# Nanobody design against a putative flavin-nucleotide-binding protein from the Terrabacteria group

Target sequence: MPDEAVRRELDKPIARELLRTAPLARIAYHGPDGFPRVVPVGFHWDGTHVVICTVPTAAKVAALRADERVALTIDTATEPPRALLLRGTARIEVVDGVPDEYLMANRKTGDPARWRVFEQQVRDLYDRMAKIRVTPVWA

Starting nanobody, numbered sequentially along the chain: QVQLQESGGGLVQAGGSLRLSCKASGIIFGEYITTWYRQAPGKERELVALINTYGRTKTVDSVKGRFTISRDNVQNTVYLEMNNLKPEDTAVYYCNAKDLDTFFDYWGQGTQVTVSS

Predicted structure:
């Protein structure tokens, strides 16, 4: 569970809004070649974790199994510009089917008709996904 | 800059065949869900076939058995092989690549397929 100081930062109105509505985070992690990697990812905030879902064979999954430490930035393209900076640790669970958190991340943008089409496509084509749960340790 | 470039369209007689290509720069197709869509004049864009990051495919019933989607990872190209073409297959065909992790997608400009009787 996050430290009290971290929980206070994440409970601020600006942080809550970014966690709820921002479609992307940028996740930084240790690459297998020793260089940092940073990539954009969709995410869902469940009240405790930043949840990122992908295929189990993704390079970021292997890298995070080797070193669980991550940094995240979450910001908006809209005015006023706002950003949330996090550091945390990642735990990975491979689950059957498509996690609800994956669907909730996609639903931050677009419309119900586009969601229905995409969600059916991904359910038809993927039997398993990796859930990456990031526990914030600094904010 | 991500760009998807469709090619291979044209005019063909009913019963004929065409192979469409979608070549990408700025992305690697093996990391995307790639979909062929088509749009006939006055109609909504409709899904035709798709291929996922693992190479698993799905086609819609109206073209099943006639159209095949495939991917060449070396050439970074996705294909749509269209056989036994019918006048109702006449449309602009679009390539779409969707990032599984960010949900962003990219569209090509389309290639015209015209099937005459």
């Amino acid at each position: 569970m996050p430290d009290e100081a971290v929980r206070r930062e994440l409970d601020k109105p600006i942080a809550r809004e970014l966690l709820r509505t921002a479609p992307l985070a940028r996740i930084a992690y240790h690459g297998p070649d020793g260089f940092p990697r940073v990539v954009p990812v969709g995410f869902h905030w469940d009240g405790t974790h930043v949840v990122i879902c992908t295929v189990p064979t993704a390079a970021k999954v292997a890298a995070l199994r080797a070193d669980e430490r991550v940094a995240l930035t979450i910001d908006t393209a809209t005015e006023p510009p706002r950003a949330l900076l996090l550091r945390g640790t990642a735990r990975i669970e491979v689950v059957d089917g498509v996690p609800d958190e994956y669907l909730m991340a996609n639903r931050k943008t677009g419309d119900p008709a586009r969601w229905r089409v995409f969600e059916q496509q991904v359910r038809d084509l993927y039997d398993r996904m990796a859930k990456i749960r990031v526990t914030p340790v600094w904010a | 800059q991500v760009q998807l470039q469709e090619s291979g369209g044209g005019l063909v007689q009913a019963g004929g065949s065409l192979r469409l290509s979608c070549k990408a720069s700025g992305i690697i197709f093996g990391e995307y869900i790639t979909t062929w869509y088509r749009q006939a004049p006055g109609k909504e864009r409709e899904l035709v076939a798709l291929i996922n990051t693992y190479g698993r495919t799905k086609t819609v019933d109206s073209v099943k058995g006639r159209f095949t989607i495939s991917r060449d990872n070396v050439q970074n190209t996705v294909y749509l092989e269209m056989n036994n073409l019918k006048p109702e297959d006449t449309a602009v065909y679009y390539c779409n690549a969707k990032d599984l992790d960010t949900f962003f997608d990219y569209w090509g400009q389309g290639t015209q397929v015209t099937v005459s009787s």

All structures and binding outcomes here are computed predictions, and none has been measured.

## The CDR loops and the target's Tyr102 and Tyr126

Step 1 swaps the binder's isoleucine 33 to tyrosine, arginine 56 to methionine, leucine 100 to asparagine and phenylalanine 103 to glutamine. On the target, position 33 touches Tyr126, 56 pairs with Asp127, 100 lies against Val55, Tyr102 and Tyr126, and 103 nestles among Tyr102, Ala105, Asn106 and Phe118. The modelled interface deteriorates. The pose shifts and the Asp127 salt bridge disappears. Both new amides form hydrogen bonds, but these may not repay the lost hydrophobic bulk.

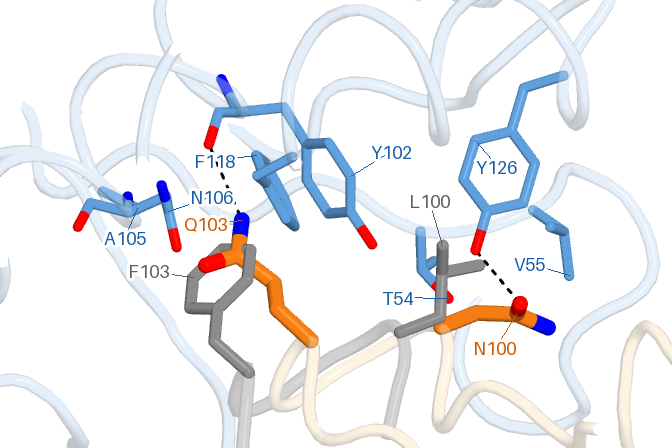
Phenylalanine 103 to glutamine and leucine 100 to asparagine near the target's Tyr102 and Tyr126, with old side chains gray, new ones orange and target residues blue. The close-ups each come from a single predicted structure, whose polar contacts are dashed; only those that persist from model to model count as bonds in the text.

Step 2 changes isoleucine 33 to leucine, asparagine 52 to serine, leucine 100 to arginine and aspartate 101 to glycine. The binder's Asn52 hydrogen-bonds to the target's Leu125 backbone, while its Asp101 bonds to the target's Gly42 and Thr54 and forms a salt bridge with Lys60. By the model, this variant is far less likely to bind. It cannot be placed reliably, so any cause is conjecture, though the swaps remove an acid and add a base near that lysine.

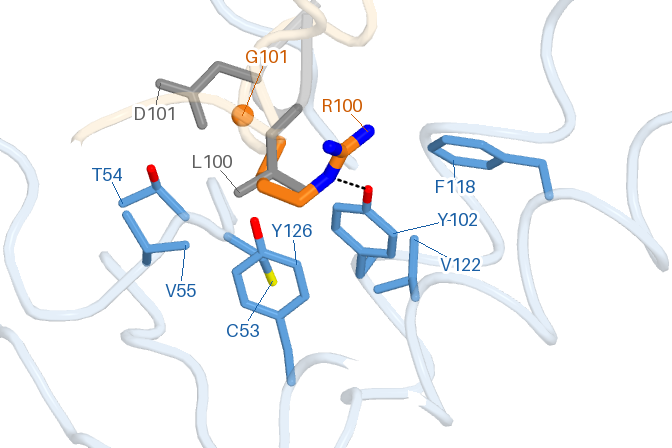
Leucine 100 to arginine and aspartate 101 to glycine, with the target's Thr54, Val55 and Tyr102.

Step 3 takes asparagine 52 to aspartate, leucine 100 and aspartate 101 each to tyrosine, and threonine 102, which touches the target's Leu24 and Pro40, to serine. The design scores far below the parent sequence. Again no trustworthy complex emerges. Two adjacent tyrosines may crowd the CDR3 tip.

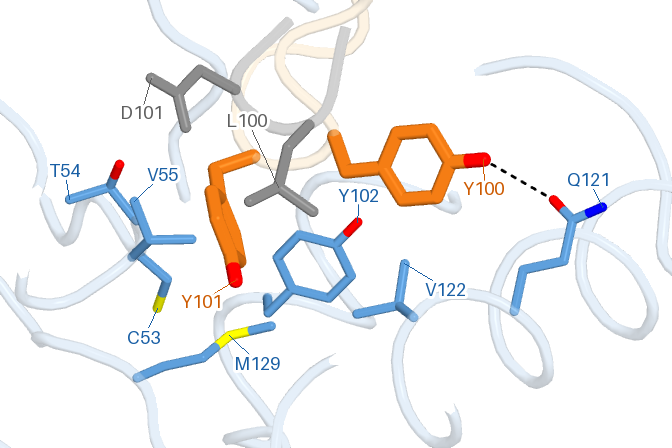
Aspartate 101 and leucine 100 to tyrosine, with the target's Thr54, Val55 and Tyr102.

## The CDR3 flanks and the target's Arg114 and Phe118

Step 4 swaps threonine 57 to valine, lysine 98 and phenylalanine 104 each to isoleucine, and aspartate 105 to valine. On the target, 57 grazes Leu125, 98 rests on Phe118 near the like-charged Arg114, 104 touches Leu24, and 105 pairs with Arg114. Predicted affinity is essentially unchanged. The Phe118 contact survives, while the Leu24 contact and salt bridge go. Removing the charge repulsion may offset those losses.

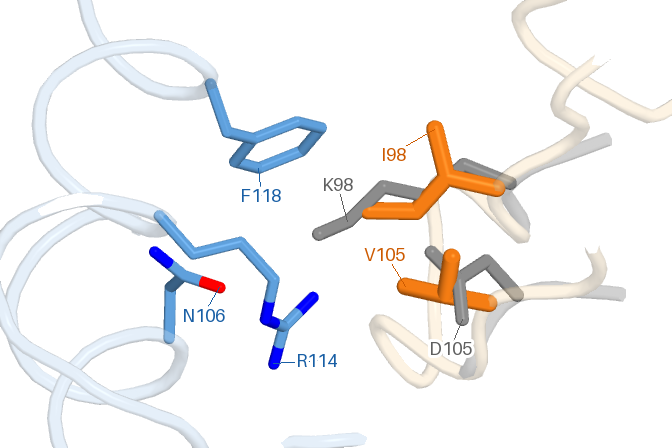
Lysine 98 to isoleucine and aspartate 105 to valine, with the target's Arg114 and Phe118.

Step 5 changes arginine 56 to lysine, lysine 98 to arginine, leucine 100 to isoleucine and aspartate 105 to glutamate, at positions facing the target's Asp127, Phe118, Tyr102 and Arg114 respectively. This design outperforms the start in silico and becomes the parent sequence. The binder's Arg98 gains a hydrogen bond to the target's Asn106, and Lys56 trades its salt bridge for a bond to the target's Asp124 backbone. Positions 100 and 105 keep their bonds. Adjusting reach while preserving chemistry may explain the gain, but no swap is isolated.

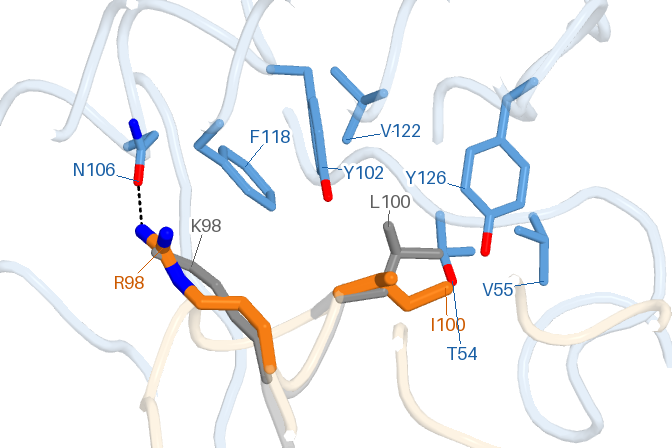
Leucine 100 to isoleucine and lysine 98 to arginine, with the target's Tyr102, Asn106 and Phe118.

Step 6 makes four swaps: isoleucine 33 to leucine, tyrosine 54 to phenylalanine, arginine 98 to lysine and glutamate 105 to glycine. The first two old residues touch the target's Tyr126, and the others bond to its Asn106 and Arg114. The variant scores level with the parent sequence. The new ring at 54 still covers the target's Val55 and Tyr126, and both CDR3 bonds vanish, suggesting that neither is essential.

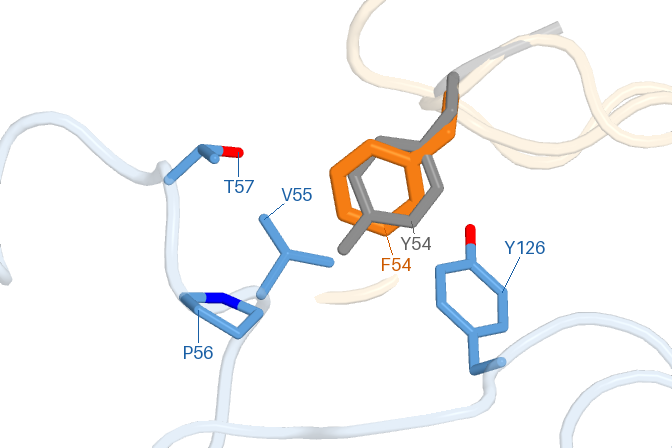
Tyrosine 54 to phenylalanine, with the target's Val55, Thr57 and Tyr126.

Step 7 swaps arginine 98 to tyrosine and glutamate 105 to glycine, the same partners of the target's Asn106 and Arg114. The pair is expected to reduce affinity. The binder's Tyr98 still bonds to the target's Asn106 and touches Phe118, but the binder's Phe103 loses its own contact with that ring. Since glycine was tolerated in step 6, crowding by the tyrosine is the likelier cause.

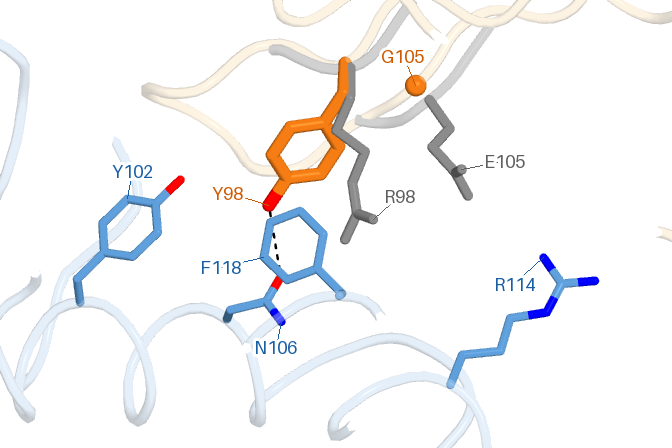
Arginine 98 to tyrosine and glutamate 105 to glycine, with the target's Asn106, Arg114 and Phe118.

Step 8 revisits those two bonded positions with arginine 98 to isoleucine and glutamate 105 to glutamine. The modelled interface holds steady. The isoleucine leans on the target's Phe118 and the glutamine only brushes its Arg114, so nonpolar contact at 98 seems sufficient here.

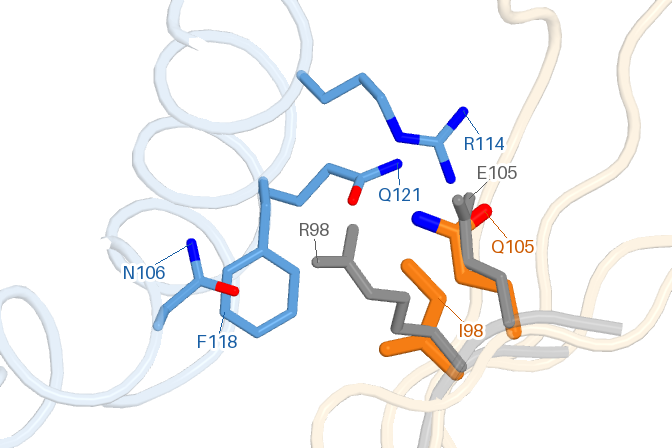
Arginine 98 to isoleucine and glutamate 105 to glutamine, with the target's Arg114 and Phe118.

## The CDR3 tip and CDR2

Step 9 changes threonine 35, which has no lasting target contact, to aspartate, and aspartate 101, the partner of the target's Lys60, to serine. The design underperforms badly in silico. Serine keeps the hydrogen bonds to the target's Gly42 and Thr54 but cannot form the salt bridge. The lost charge is a plausible cause, although the new acid at 35, skimming the target's Gln121, could also cost something.

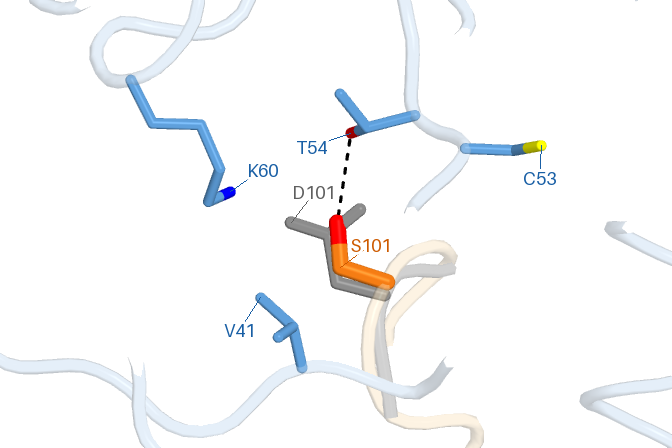
Aspartate 101 to serine, with the target's Thr54 and Lys60.

Step 10 swaps isoleucine 33 to tryptophan, asparagine 52 to valine, tyrosine 54 to leucine and aspartate 101 to threonine. The first three old residues surround the target's Tyr126, and the last pairs with its Lys60. A large drop in affinity is predicted. Tryptophan spreads along the target's Gln121 to Tyr126 stretch, but valine loses the backbone bond to Leu125, leucine makes only glancing contact, and the Lys60 and Arg114 bridges go. Extra hydrophobic contact apparently cannot compensate.

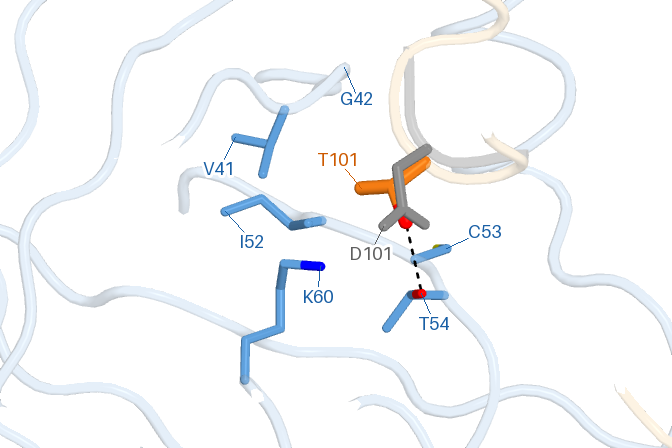
Aspartate 101 to threonine, with the target's Val41, Thr54 and Lys60.

Step 11 takes phenylalanine 103, seated among the target's Tyr102, Ala105, Asn106 and Phe118, to serine, and glutamate 105, paired with its Arg114, to glutamine. The modelled interface deteriorates sharply. Serine offers only a hydrogen bond to the target's Asn106, and glutamine loses contact. Because that glutamine was tolerated in step 8, the missing ring is probably responsible.

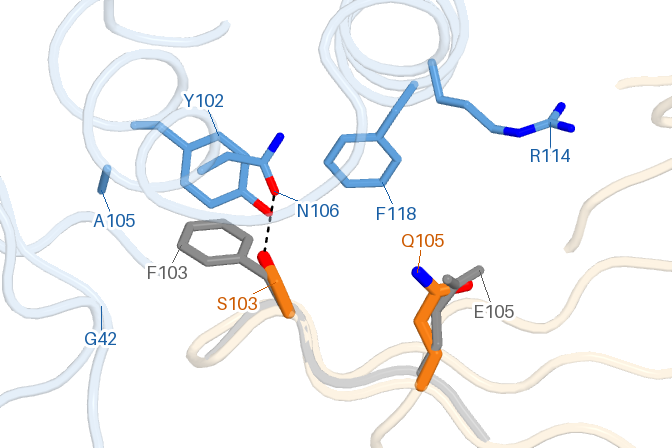
Phenylalanine 103 to serine and glutamate 105 to glutamine, with the target's Tyr102, Asn106, Arg114 and Phe118.

Step 12 swaps asparagine 52 to threonine and arginine 98 to glutamine, which start out bonded to the target's Leu125 backbone and Asn106 respectively. The result scores below the parent sequence. Both bonds are lost, and the binder's neighboring Thr53 releases the target's Tyr126. Earlier steps managed without the Asn106 bond, so the loosened CDR2 is the stronger suspect.

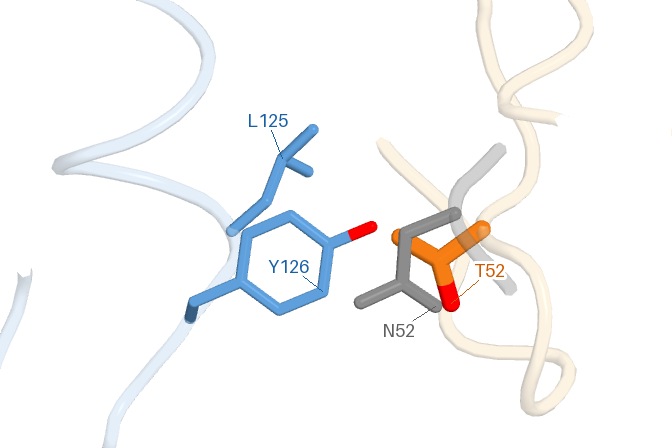
Asparagine 52 to threonine, with the target's Leu125 and Tyr126.

Step 13 changes isoleucine 28, which makes no persistent contact, to serine, and glutamate 105, the partner of the target's Arg114, to aspartate. By the model, binding is about as likely as before. The serine stays clear of the target and the shorter acid keeps the salt bridge, so its length seems to matter little.

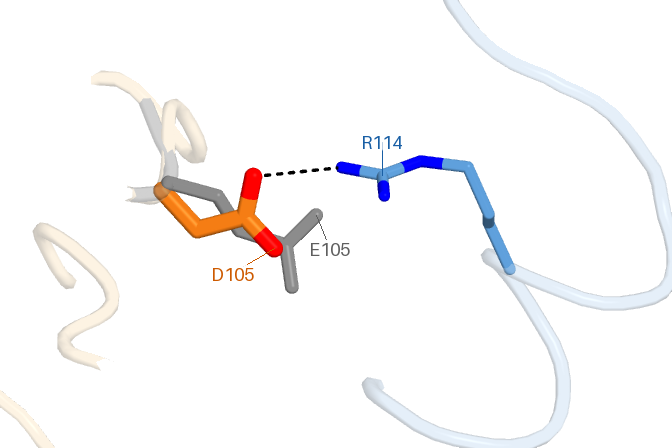
Glutamate 105 to aspartate, with the target's Arg114.

Step 14 swaps aspartate 101 to asparagine and phenylalanine 103 to tryptophan, at positions facing the target's Lys60 and the Tyr102 and Phe118 rings. The variant falls far short of the parent sequence in silico. Asparagine bonds to the target's Gly42 and Cys53 backbone but lacks the salt bridge. Tryptophan makes additional contacts, yet the bonds from binder positions 98 and 105 break. Lost charge, excess bulk or both may be responsible.

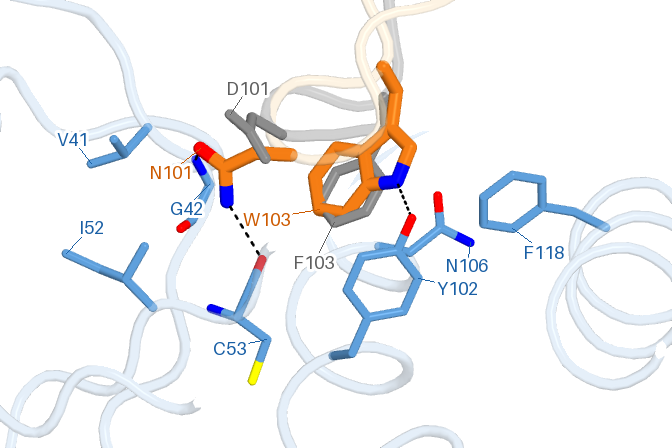
Aspartate 101 to asparagine and phenylalanine 103 to tryptophan, with the target's Gly42, Cys53, Tyr102 and Phe118.

## The rim and the target's Leu24 and Pro40

Step 15 changes tyrosine 32, which has no stable target contact, to alanine, and threonine 57, which grazes the target's Leu125, to serine. The modelled interface improves, and both swaps join the parent sequence. Alanine just reaches the target's Tyr126, and serine still grazes its Leu125. These faint contacts do not explain the gain.

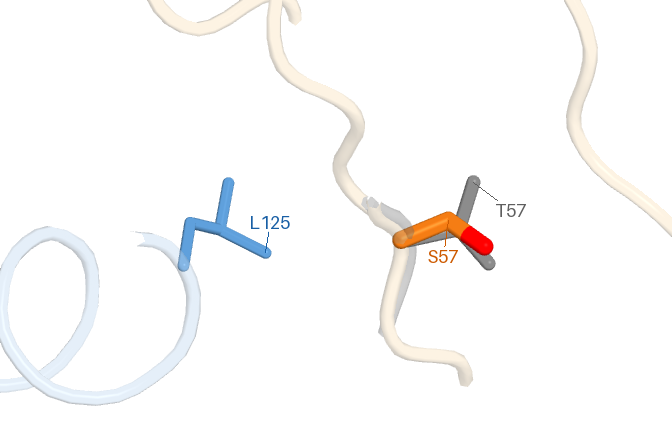
Threonine 57 to serine, with the target's Leu125.

Step 16 swaps threonine 53, now without a lasting contact, to asparagine, and phenylalanine 104, lying against the target's Leu24, to leucine. No real change in affinity is expected. Asparagine skims the target's Tyr126 and leucine leaves its Leu24, which suggests, as step 4 does, that this contact contributes little.

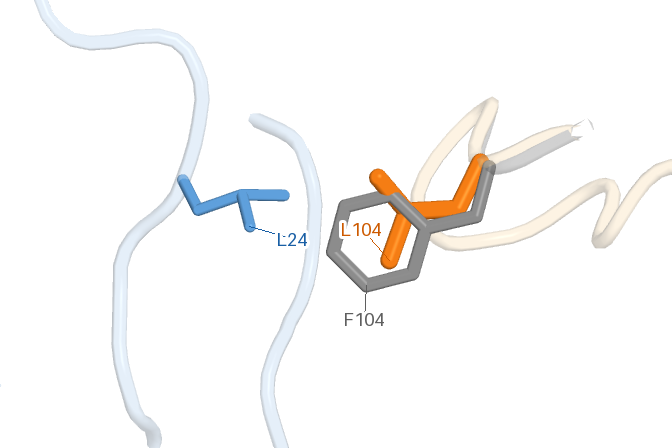
Phenylalanine 104 to leucine, with the target's Leu24.

Step 17 takes isoleucine 51, in slight contact with the target's Leu125, to proline, and threonine 102, against its Leu24 and Pro40, to arginine. The design scores far below the parent sequence. Arginine bonds to the target's Pro40 backbone, but the pose moves and the binder's Asn52 loses its backbone bond to the target's Leu125. Proline may distort CDR2, or arginine may be too large for its site.

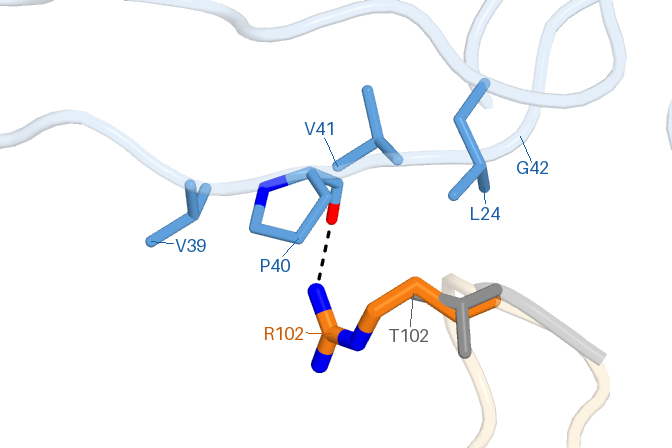
Threonine 102 to arginine, with the target's Leu24, Pro40 and Val41.

## What this target wants

The best design comes from step 15 and also carries the four swaps of step 5. It outperforms the start in silico, with a confidently predicted interface.

Final sequence: QVQLQESGGGLVQAGGSLRLSCKASGIIFGEAITTWYRQAPGKERELVALINTYGKSKTVDSVKGRFTISRDNVQNTVYLEMNNLKPEDTAVYYCNARDIDTFFEYWGQGTQVTVSS

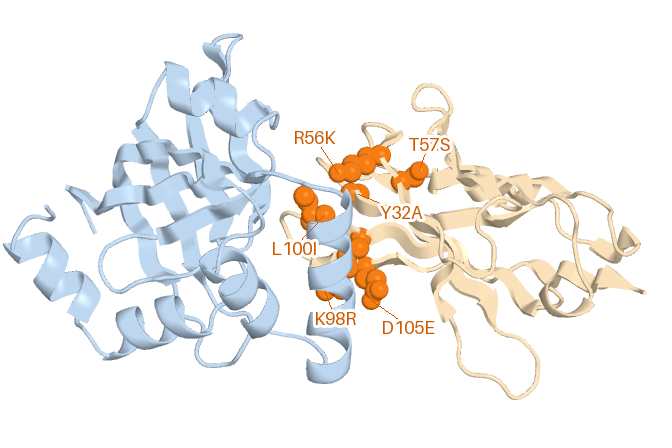
The final complex, with the target pale blue, the binder pale orange and side chains that differ from the start as orange spheres.

The predictions favor a CDR3 tip with aspartate at 101 facing the target's Lys60, and phenylalanine at 103 between the target's Tyr102 and Phe118. Every design replacing either fares worse, though always alongside other swaps. Between and beside them, the best design has a compact threonine at 102 and a branched hydrophobe at 100.

Around the target's Leu125 and Tyr126, the predictions favor asparagine at binder position 52 for its backbone bond, an aliphatic residue at 33 and an aromatic ring at 54. In the final model, the binder's Lys56 and Lys58 pair with the target's Asp127 and Asp124. Small residues at 32 and 57 help as a pair, for unclear reasons.

There is more freedom at 104 and 105, and position 98 accepts arginine, lysine or isoleucine against the target's Phe118. The modelled results argue against neutralizing 101, shrinking 103, placing tyrosine at 98, or combining proline at 51 with arginine at 102.